Engineer: The target is a bacterial EthD domain-containing protein: MVKLIFCLRRKPGMSPQDFRDYWANHHAPLVQKHARALGIQRYVQSYTLPSSGFSRIADARGAPEAFDGVAELWFTSTSDMKERGATEEGRAAGRALLEDEARFIDLARSPLWISEEKEFL

The starting antibody Fv is: VH: QVQLVESGGGSVQPGRSLRLSCEASGFTFDDHEMHWVRQPPGKGLEWVSSISKGGLVTAYADSVKGRFTISRDNARNSLYLQMNSLRLEDTAFYYCAKDYSDNPDIEDALGYWGQGTLVTVSS VL: QSVLTQPPSASGTPGQRVTISCSGSSSDIDYAEVYWYQQLPGTAPKLLIYRNNERPSGVPDRFSGSRSGTSASLAISGLRSEDEADYYCAAEPGWWRLEDVFGTGTKVTVL

The two are predicted to dock like this:
């Protein structure tokens, strides 16, 4: 299993509520539609909670501005990602997802990478 | 019947600008990515730029990045290439192109090409 | 800037078989579908082969494509004088790239 991590910043001028509503109610169904074609085994959205008693954790570390949310997508392997993503259906699926991301994500400020996991608990 | 018709080519001096247009018909234009490909006279094909269906995602060859801007008007079935700061090496036939498939749920090879429009950059 | 490598020329006599190779780096061609274009003098490219080995409607079955690893091949069987043209391979490596990668081109001469 490998995991794609996508740390999201919303587009300028978009409210946090509008961002979460679009992501959950418009973008997530598109991910579900294309999951088989792209080989997505699991998809999780993590929403950044508003300011609460937890801001001190970040402050204590001198942390930069939090993202608005994190998307996590699991795949069987990097080889499976490449193979499925190179089919005509997989290319169209990936491009459709990217186009929809451009509607609500500030892509230039939203880092994305592939990871391996090691579980310690 | 898919048709792509390029226009706006011509002769210009280095450092000047041109805007290319491509008028599309015979398919649902906003279901497809669109592409610009160029070919210097007597040389091979070189990908220049691509634009997503809704126009929100663009990509450029390194040789043109920062100088060229791809855009589309889906209401008018039109694709554009704004070419600024033109150089001698930009001299080429410029083709607009569309993938072979009609199906918006797949992406396939560039199957439909216009006739090309010539851009000549010379002093 | 990625490019696929082709021989600059190939030739044969009428009726012979001509084969054109196409190769690239793993990142450009591995898992990618390979496409072939024919370009007659003074005309736009025409799609000849797509998805490694499939022919569009109207392309004769004497044109065939094949793929092995980081290498692809176009074969022209029963060579005819009208086959004298430039031939380009191309690849779309997958969802992680928006760009097409073209081959350097092969001029086929019918002797």
């Amino acid at each position: 299993m490998v995991k794609l991590i996508f740390c999201l910043r919303r587009k300028p001028g978009m409210s946090p509520q509008d961002f979460r509503d679009y992501w959950a109610n418009h973008h997530a169904p598109l991910v579900q539609k294309h999951a088989r074609a792209l080989g997505i085994q699991r998809y999780v959205q993590s929403y950044t909670l508003p300011s609460s008693g937890f801001s001190r954790i970040a402050d204590a570390r001198g942390a930069p501005e939090a993202f608005d949310g994190v998307a996590e997508l699991w795949f069987t392997s990097t080889s499976d990602m490449k193979e499925r993503g190179a089919t005509e259906e997989g290319r169209a699926a990936g491009r459709a997802l990217l186009e929809d991301e451009a509607r609500f994500i500030d892509l230039a400020r939203s880092p994305l990478w592939i990871s391996e996991e090691k579980e310690f608990l | 019947q898919v048709q792509l018709v390029e226009s706006g080519g011509g002769s210009v001096q280095p450092g000047r600008s041109l805007r290319l247009s491509c008028e599309a018909s015979g398919f649902t234009f906003d279901d497809h990515e669109m592409h610009w490909v160029r070919q210097p006279p007597g040389k091979g094909l070189e990908w220049v730029s691509s634009i997503s269906k809704g126009g929100l995602v663009t990509a450029y060859a390194d040789s043109v990045k920062g100088r060229f801007t791809i855009s589309r008007d889906n209401a008018r079935n039109s694709l554009y290439l704004q070419m600024n700061s033109l150089r001698l090496e930009d001299t080429a036939f410029y083709y607009c192109a569309k993938d072979y498939s009609d199906n918006p749920d797949i992406e396939d090879a560039l199957g439909y090409w216009g006739q090309g429009t010539l851009v000549t950059v010379s002093s | 800037q990625s490019v696929l490598t082709q021989p600059p020329s190939a030739s044969g006599t009428p009726g012979q078989r001509v084969t054109i190779s196409c190769s690239g780096s793993s990142s450009d061609i591995d898992y990618a579908e390979v496409y072939w274009y024919q370009q007659l003098p003074g005309t736009a490219p025409k799609l000849l082969i797509y998805r490694n080995n499939e022919r569009p409607s109207g392309v004769p079955d004497r044109f065939s494509g094949s793929r092995s690893g980081t290498s692809a091949s176009l074969a022209i069987s029963g060579l005819r004088s009208e086959d004298e043209a430039d031939y380009y391979c191309a690849a779309e490596p997958g969802w992680w790239r928006l760009e097409d990668v073209f081959g350097t081109g092969t001029k086929v001469t019918v002797l």

Analyst: Every structure and outcome here comes from a prediction model, with no binding measured.

Engineer: I number each chain sequentially, with H: for heavy, L: for light and no prefix for the target. H:P104, in CDR-H3, has no steady target contact. What consequence does H:P104F have for binding?

Analyst: Predicted binding becomes much weaker, with no reliable bound pose. Contacts don't explain this, but proline restricts the backbone and may hold the loop in shape.

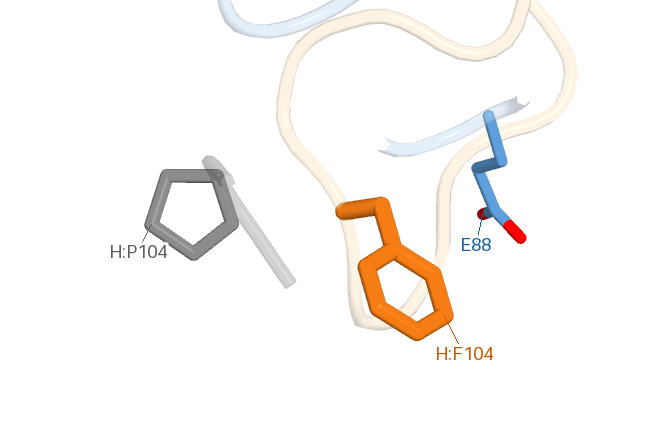
H:P104F near E88, with the old side chain gray, the new one orange and the target's residues blue. Dashes in these pictures mark polar contacts in a single prediction; the description keeps to bonds found in a majority of the models.

Engineer: H:L56, in CDR-H2, rests against A102 and R103. Is a variant with H:L56M and H:P104S a stronger or weaker binder than the start?

Analyst: Much weaker in the prediction, and its placement is uncertain. Losing the proline may again matter, though the two edits can't be separated.

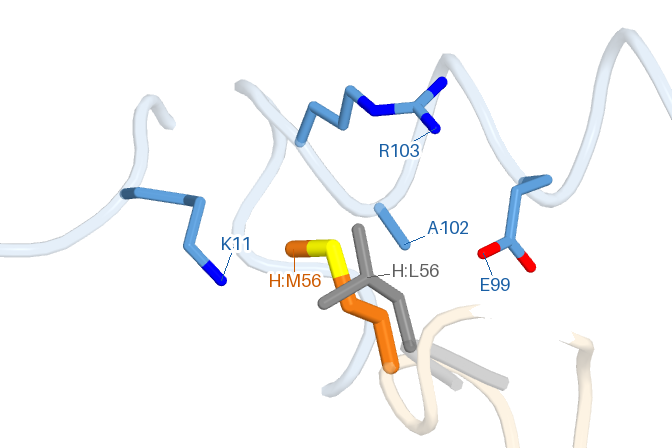
H:L56M with K11, E99, A102 and R103.

Engineer: L:W96, in CDR-L3, lies against K82 and G85. Does L:W96L tend to improve or spoil binding?

Analyst: It is predicted to spoil it badly, leaving no dependable pose. Leucine probably can't cover this stretch of helix as the broad tryptophan ring does.

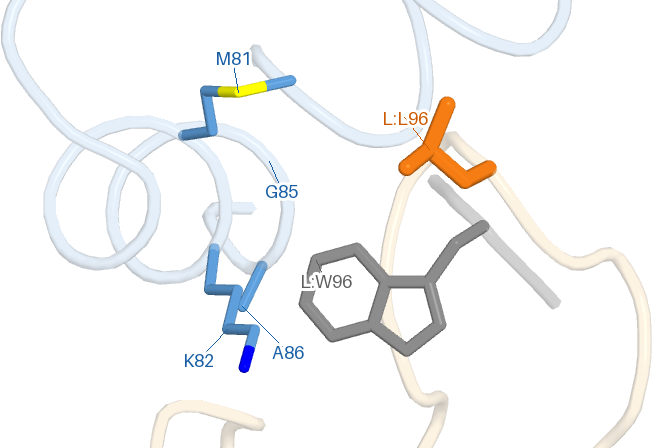
L:W96L with M81, K82, G85 and A86.

Engineer: Back at H:P104, with its lack of steady contacts, how does H:P104M fare against the start?

Analyst: It fares far worse in the model, which finds no convincing complex. Aromatic, small polar and flexible replacements have all appeared in poor variants, suggesting that proline's backbone constraint is what counts.

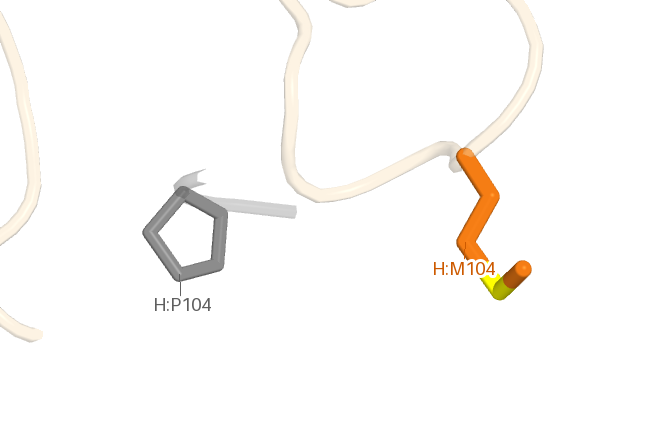
H:P104M, with the variant laid onto the earlier design's pose.

Engineer: H:E107, in CDR-H3, hydrogen-bonds through backbone to E88 and R91, and sits against R91, A92 and R95. Does H:E107K improve recognition of the target?

Analyst: No, predicted recognition worsens sharply, and no pose is trustworthy. A likely cause is repulsion between the lysine and the positive R91 and R95.

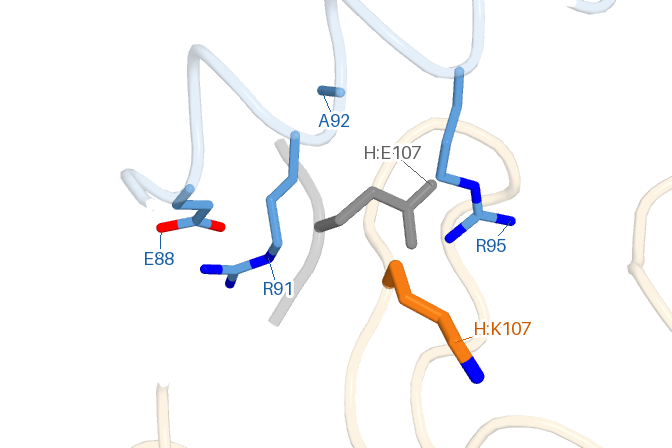
H:E107K with E88, R91, A92 and R95.

Engineer: In CDR-L3, L:G94 grazes G85, A86, R91 and R95, while L:R97 just reaches R95. L:G94S plus L:R97S: good idea or bad idea?

Analyst: Bad idea; predicted binding drops steeply. The binder has no clear placement, and such faint contacts don't explain why. Either edit might disturb the loop carrying L:W95 and L:W96.

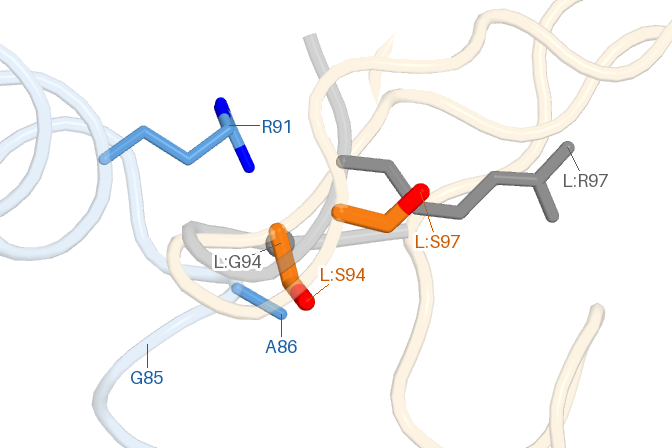
L:G94S and L:R97S with G85, A86 and R91.

Engineer: H:G55, in CDR-H2, only brushes E99. What does H:G55R do to binding?

Analyst: Modelled binding becomes weaker, so the start remains the best design so far. There is no reliable pose to inspect, but this turn may need a backbone shape that glycine adopts more easily.

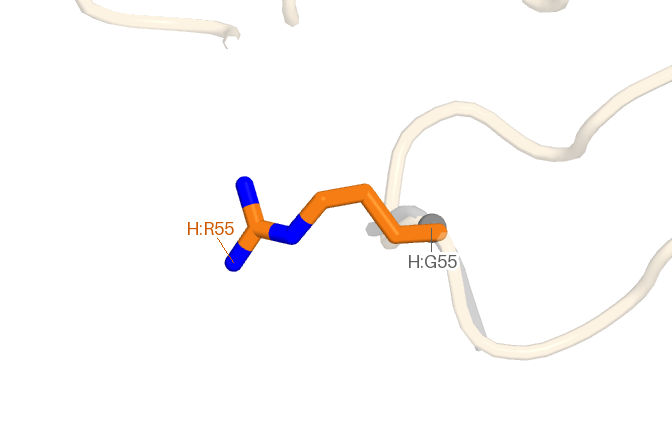
H:G55R, with no target residue close enough to be drawn.

Engineer: Returning to H:E107, against R91, A92 and R95, is the H:E107A variant stronger or weaker than the start?

Analyst: Stronger, by prediction, and it becomes the best design so far. Alanine keeps the backbone hydrogen bonds to E88 and R91 and still fits against R91 and A92, giving up R95. Elsewhere, H:D105 gains a salt bridge with K33, and H:L56 a backbone hydrogen bond with E99. The position apparently works through its backbone, and a small neutral side chain may let the loop settle better than either long charged one.

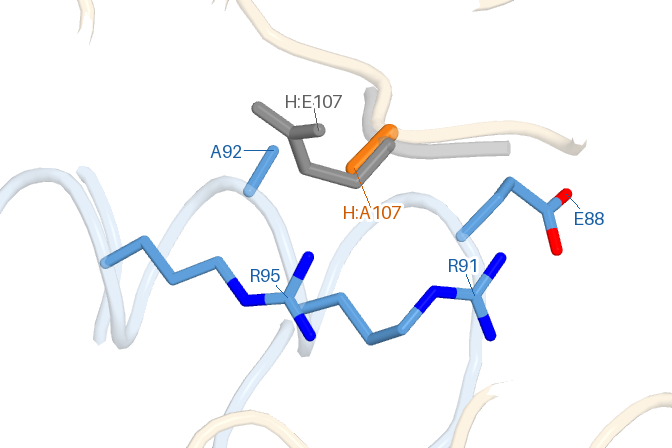
H:E107A with E88, R91, A92 and R95.

Engineer: In that design's CDR-L3, L:E92 forms salt bridges with R91 and R95, while L:D100 has no steady contact. Do L:E92S and L:D100E together improve or spoil binding?

Analyst: They are predicted to improve it, and both carry forward. L:S92 still touches R91 without the salt bridges, L:E100 just reaches R95, and L:L98 gains contact with the target's L98. Those bridges may have offered little after the cost of burying a glutamate, but neither edit can be credited alone.

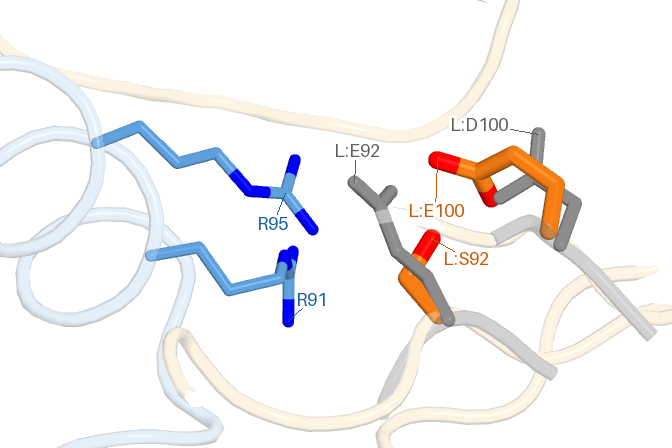
L:E92S and L:D100E with R91 and R95.

Engineer: L:Y31, in CDR-L1, leans on K82 and E83, and L:G94 still skims G85, A86, R91 and R95. How does L:Y31P with L:G94R fare against the best design so far?

Analyst: It fares far worse in the prediction, so neither stays. L:P31 touches K82 and A86 but loses E83, and L:R94 makes only glancing contacts. Packing between L:E33 and T87 goes, as does that between L:L98 and the target's L98, although H:E33 gains some with R95. Losing the aromatic ring could be responsible, as could adding positive charge near R91 and R95.

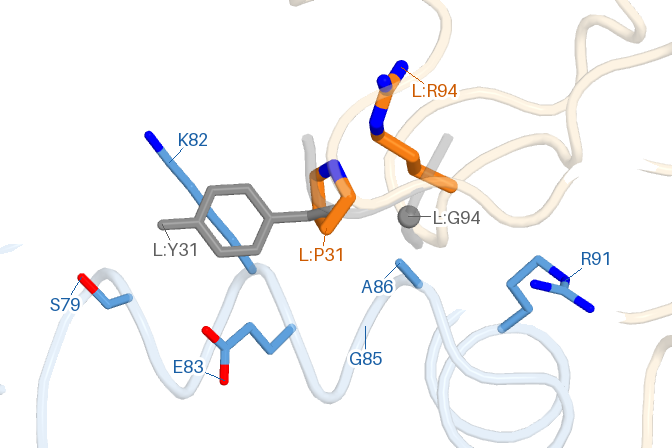
L:Y31P and L:G94R with K82, E83, G85, A86 and R91.

Engineer: H:D108, in CDR-H3, has only marginal contact with E88 and R91. Does H:D108G confer improved recognition?

Analyst: Yes, computed recognition improves, making this the best design so far. Glycine hardly meets E88, but H:Y100 now lies against that glutamate and hydrogen-bonds to it, while L:E33 loses its salt bridge with R91. Removing a negative charge near E88 may ease repulsion, or glycine may give the tyrosine room to approach.

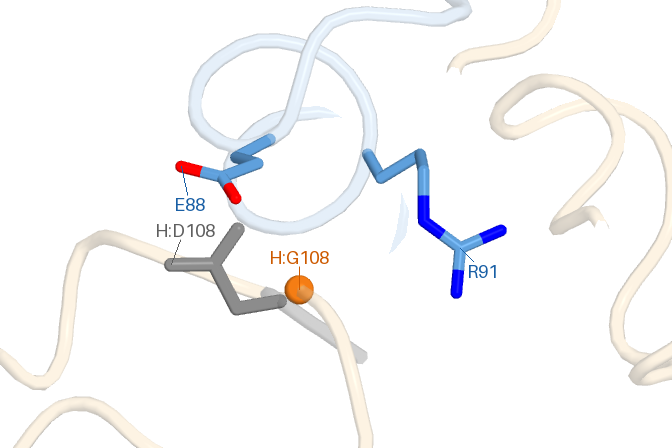
H:D108G with E88 and R91.

Engineer: H:L56 now has a backbone hydrogen bond with E99 and nestles against E99, A102 and R103. H:L56G: good idea or bad idea?

Analyst: Bad idea; expected binding drops, and leucine stays. The backbone bond survives, but the packing at this position disappears, along with that of H:S52 against E99. L:W95 gains contact with R91, which apparently can't make up for the surface leucine covered.

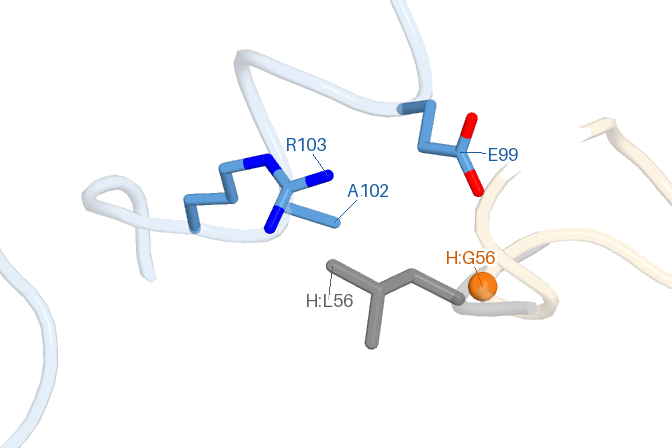
H:L56G with E99, A102 and R103.

Engineer: H:G54, in CDR-H2, makes a backbone hydrogen bond to E99, and H:Y100, in CDR-H3, touches and hydrogen-bonds to E88. What consequence do H:G54S and H:Y100Q have together?

Analyst: Predicted binding becomes weaker, and both are dropped. H:S54 keeps its backbone bond and adds another hydrogen bond and packing with E99, yet H:G55 and H:L56 lose their backbone bonds to that residue. H:Q100 scarcely reaches E88. The cost could come from the rearranged grip on E99, the missing tyrosine contacts, or both.

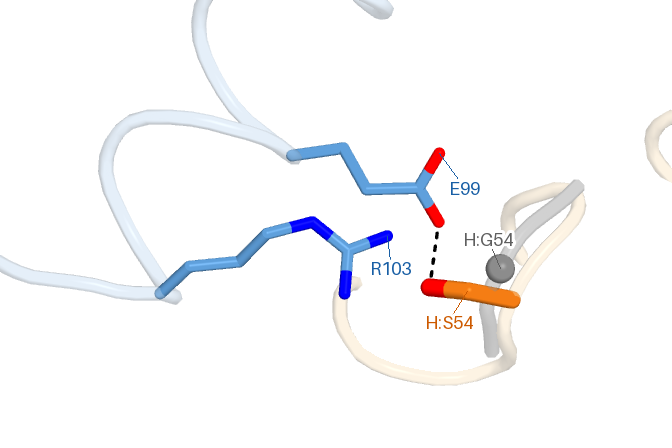
H:G54S with E99 and R103.

Engineer: H:S52, also in CDR-H2, sits against E99 and hydrogen-bonds to it. Is the H:S52Q variant stronger or weaker than the best design so far?

Analyst: Neither; it is predicted to be about on par, so serine stays. Glutamine touches R95 and E99 but loses the hydrogen bond, and H:L56 leaves A102. In return, H:K53 gains a backbone bond to E99, and R91 gains a salt bridge with L:E33 and a backbone bond with L:S92. The changes seem to cancel.

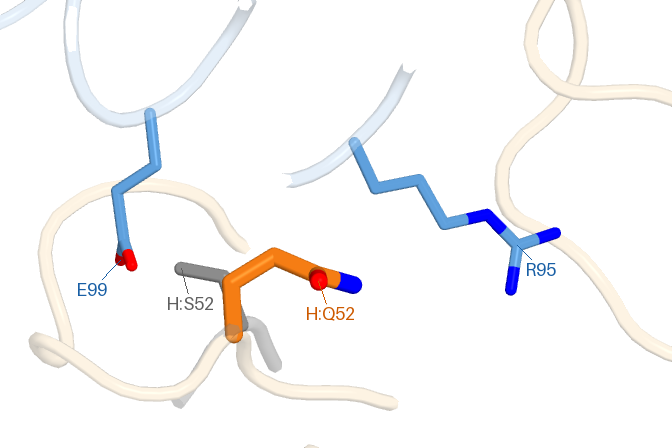
H:S52Q with R95 and E99.

Engineer: L:G94 now lightly touches G85, A86 and R91. Does L:G94L improve recognition?

Analyst: No; modelled recognition is essentially unaffected, and glycine stays. Leucine settles against K82 and A86, and L:W95 gains contact with R91 and a backbone hydrogen bond with R95, while L:W96 loses G85. So this position can accept bulk. That hints that the earlier paired variants suffered from their other edits, or from serine and arginine specifically.

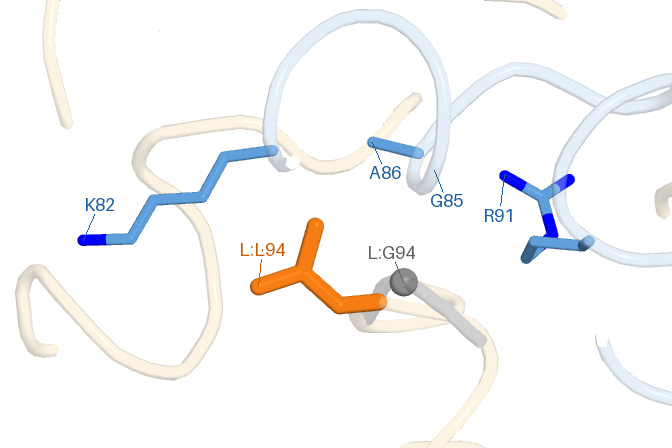
L:G94L with K82, G85, A86 and R91.

Engineer: Which design is best overall?

Analyst: The one carrying H:E107A, H:D108G, L:E92S and L:D100E, which is predicted to bind far better than the start: VH: QVQLVESGGGSVQPGRSLRLSCEASGFTFDDHEMHWVRQPPGKGLEWVSSISKGGLVTAYADSVKGRFTISRDNARNSLYLQMNSLRLEDTAFYYCAKDYSDNPDIAGALGYWGQGTLVTVSS VL: QSVLTQPPSASGTPGQRVTISCSGSSSDIDYAEVYWYQQLPGTAPKLLIYRNNERPSGVPDRFSGSRSGTSASLAISGLRSEDEADYYCAASPGWWRLEEVFGTGTKVTVL

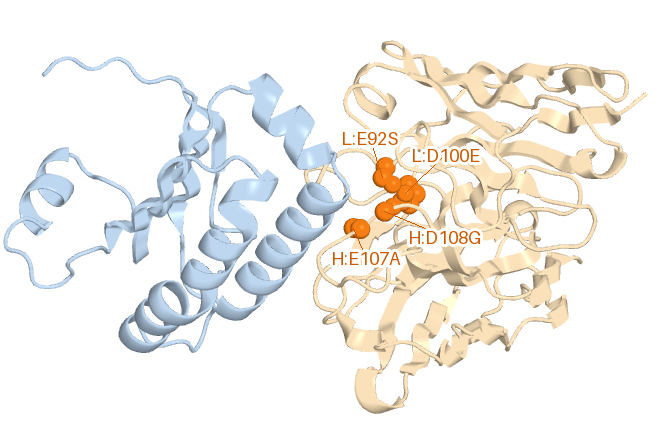
The whole final complex, with the target pale blue, the binder pale orange and side chains that differ from the start as orange spheres.

Engineer: What does this target want from a binder?

Analyst: The predictions favor hydrogen bonds and close packing along a charged, mostly helical surface. E99 is held by the H:S52 hydroxyl and the backbone of H:G54, H:G55 and H:L56, with hydrophobic bulk at H:L56 covering A102 and R103. E88 takes a tyrosine at H:Y100, a salt bridge from L:R51 and the backbone of H:A107. Aromatic rings at L:Y31, L:W95 and L:W96 cover the region from K82 to G85, while acidic H:E33 and H:D105 pair with R95 and K33.

Around E88 and R91, the predictions favor small neutral residues over acids: H:A107, H:G108 and, though seen only alongside L:D100E, L:S92. More salt bridges are not automatically better there. They also favor keeping H:P104 and H:G55, probably for loop shape, and avoiding lysine at H:A107 or smaller side chains at H:L56 and L:W96.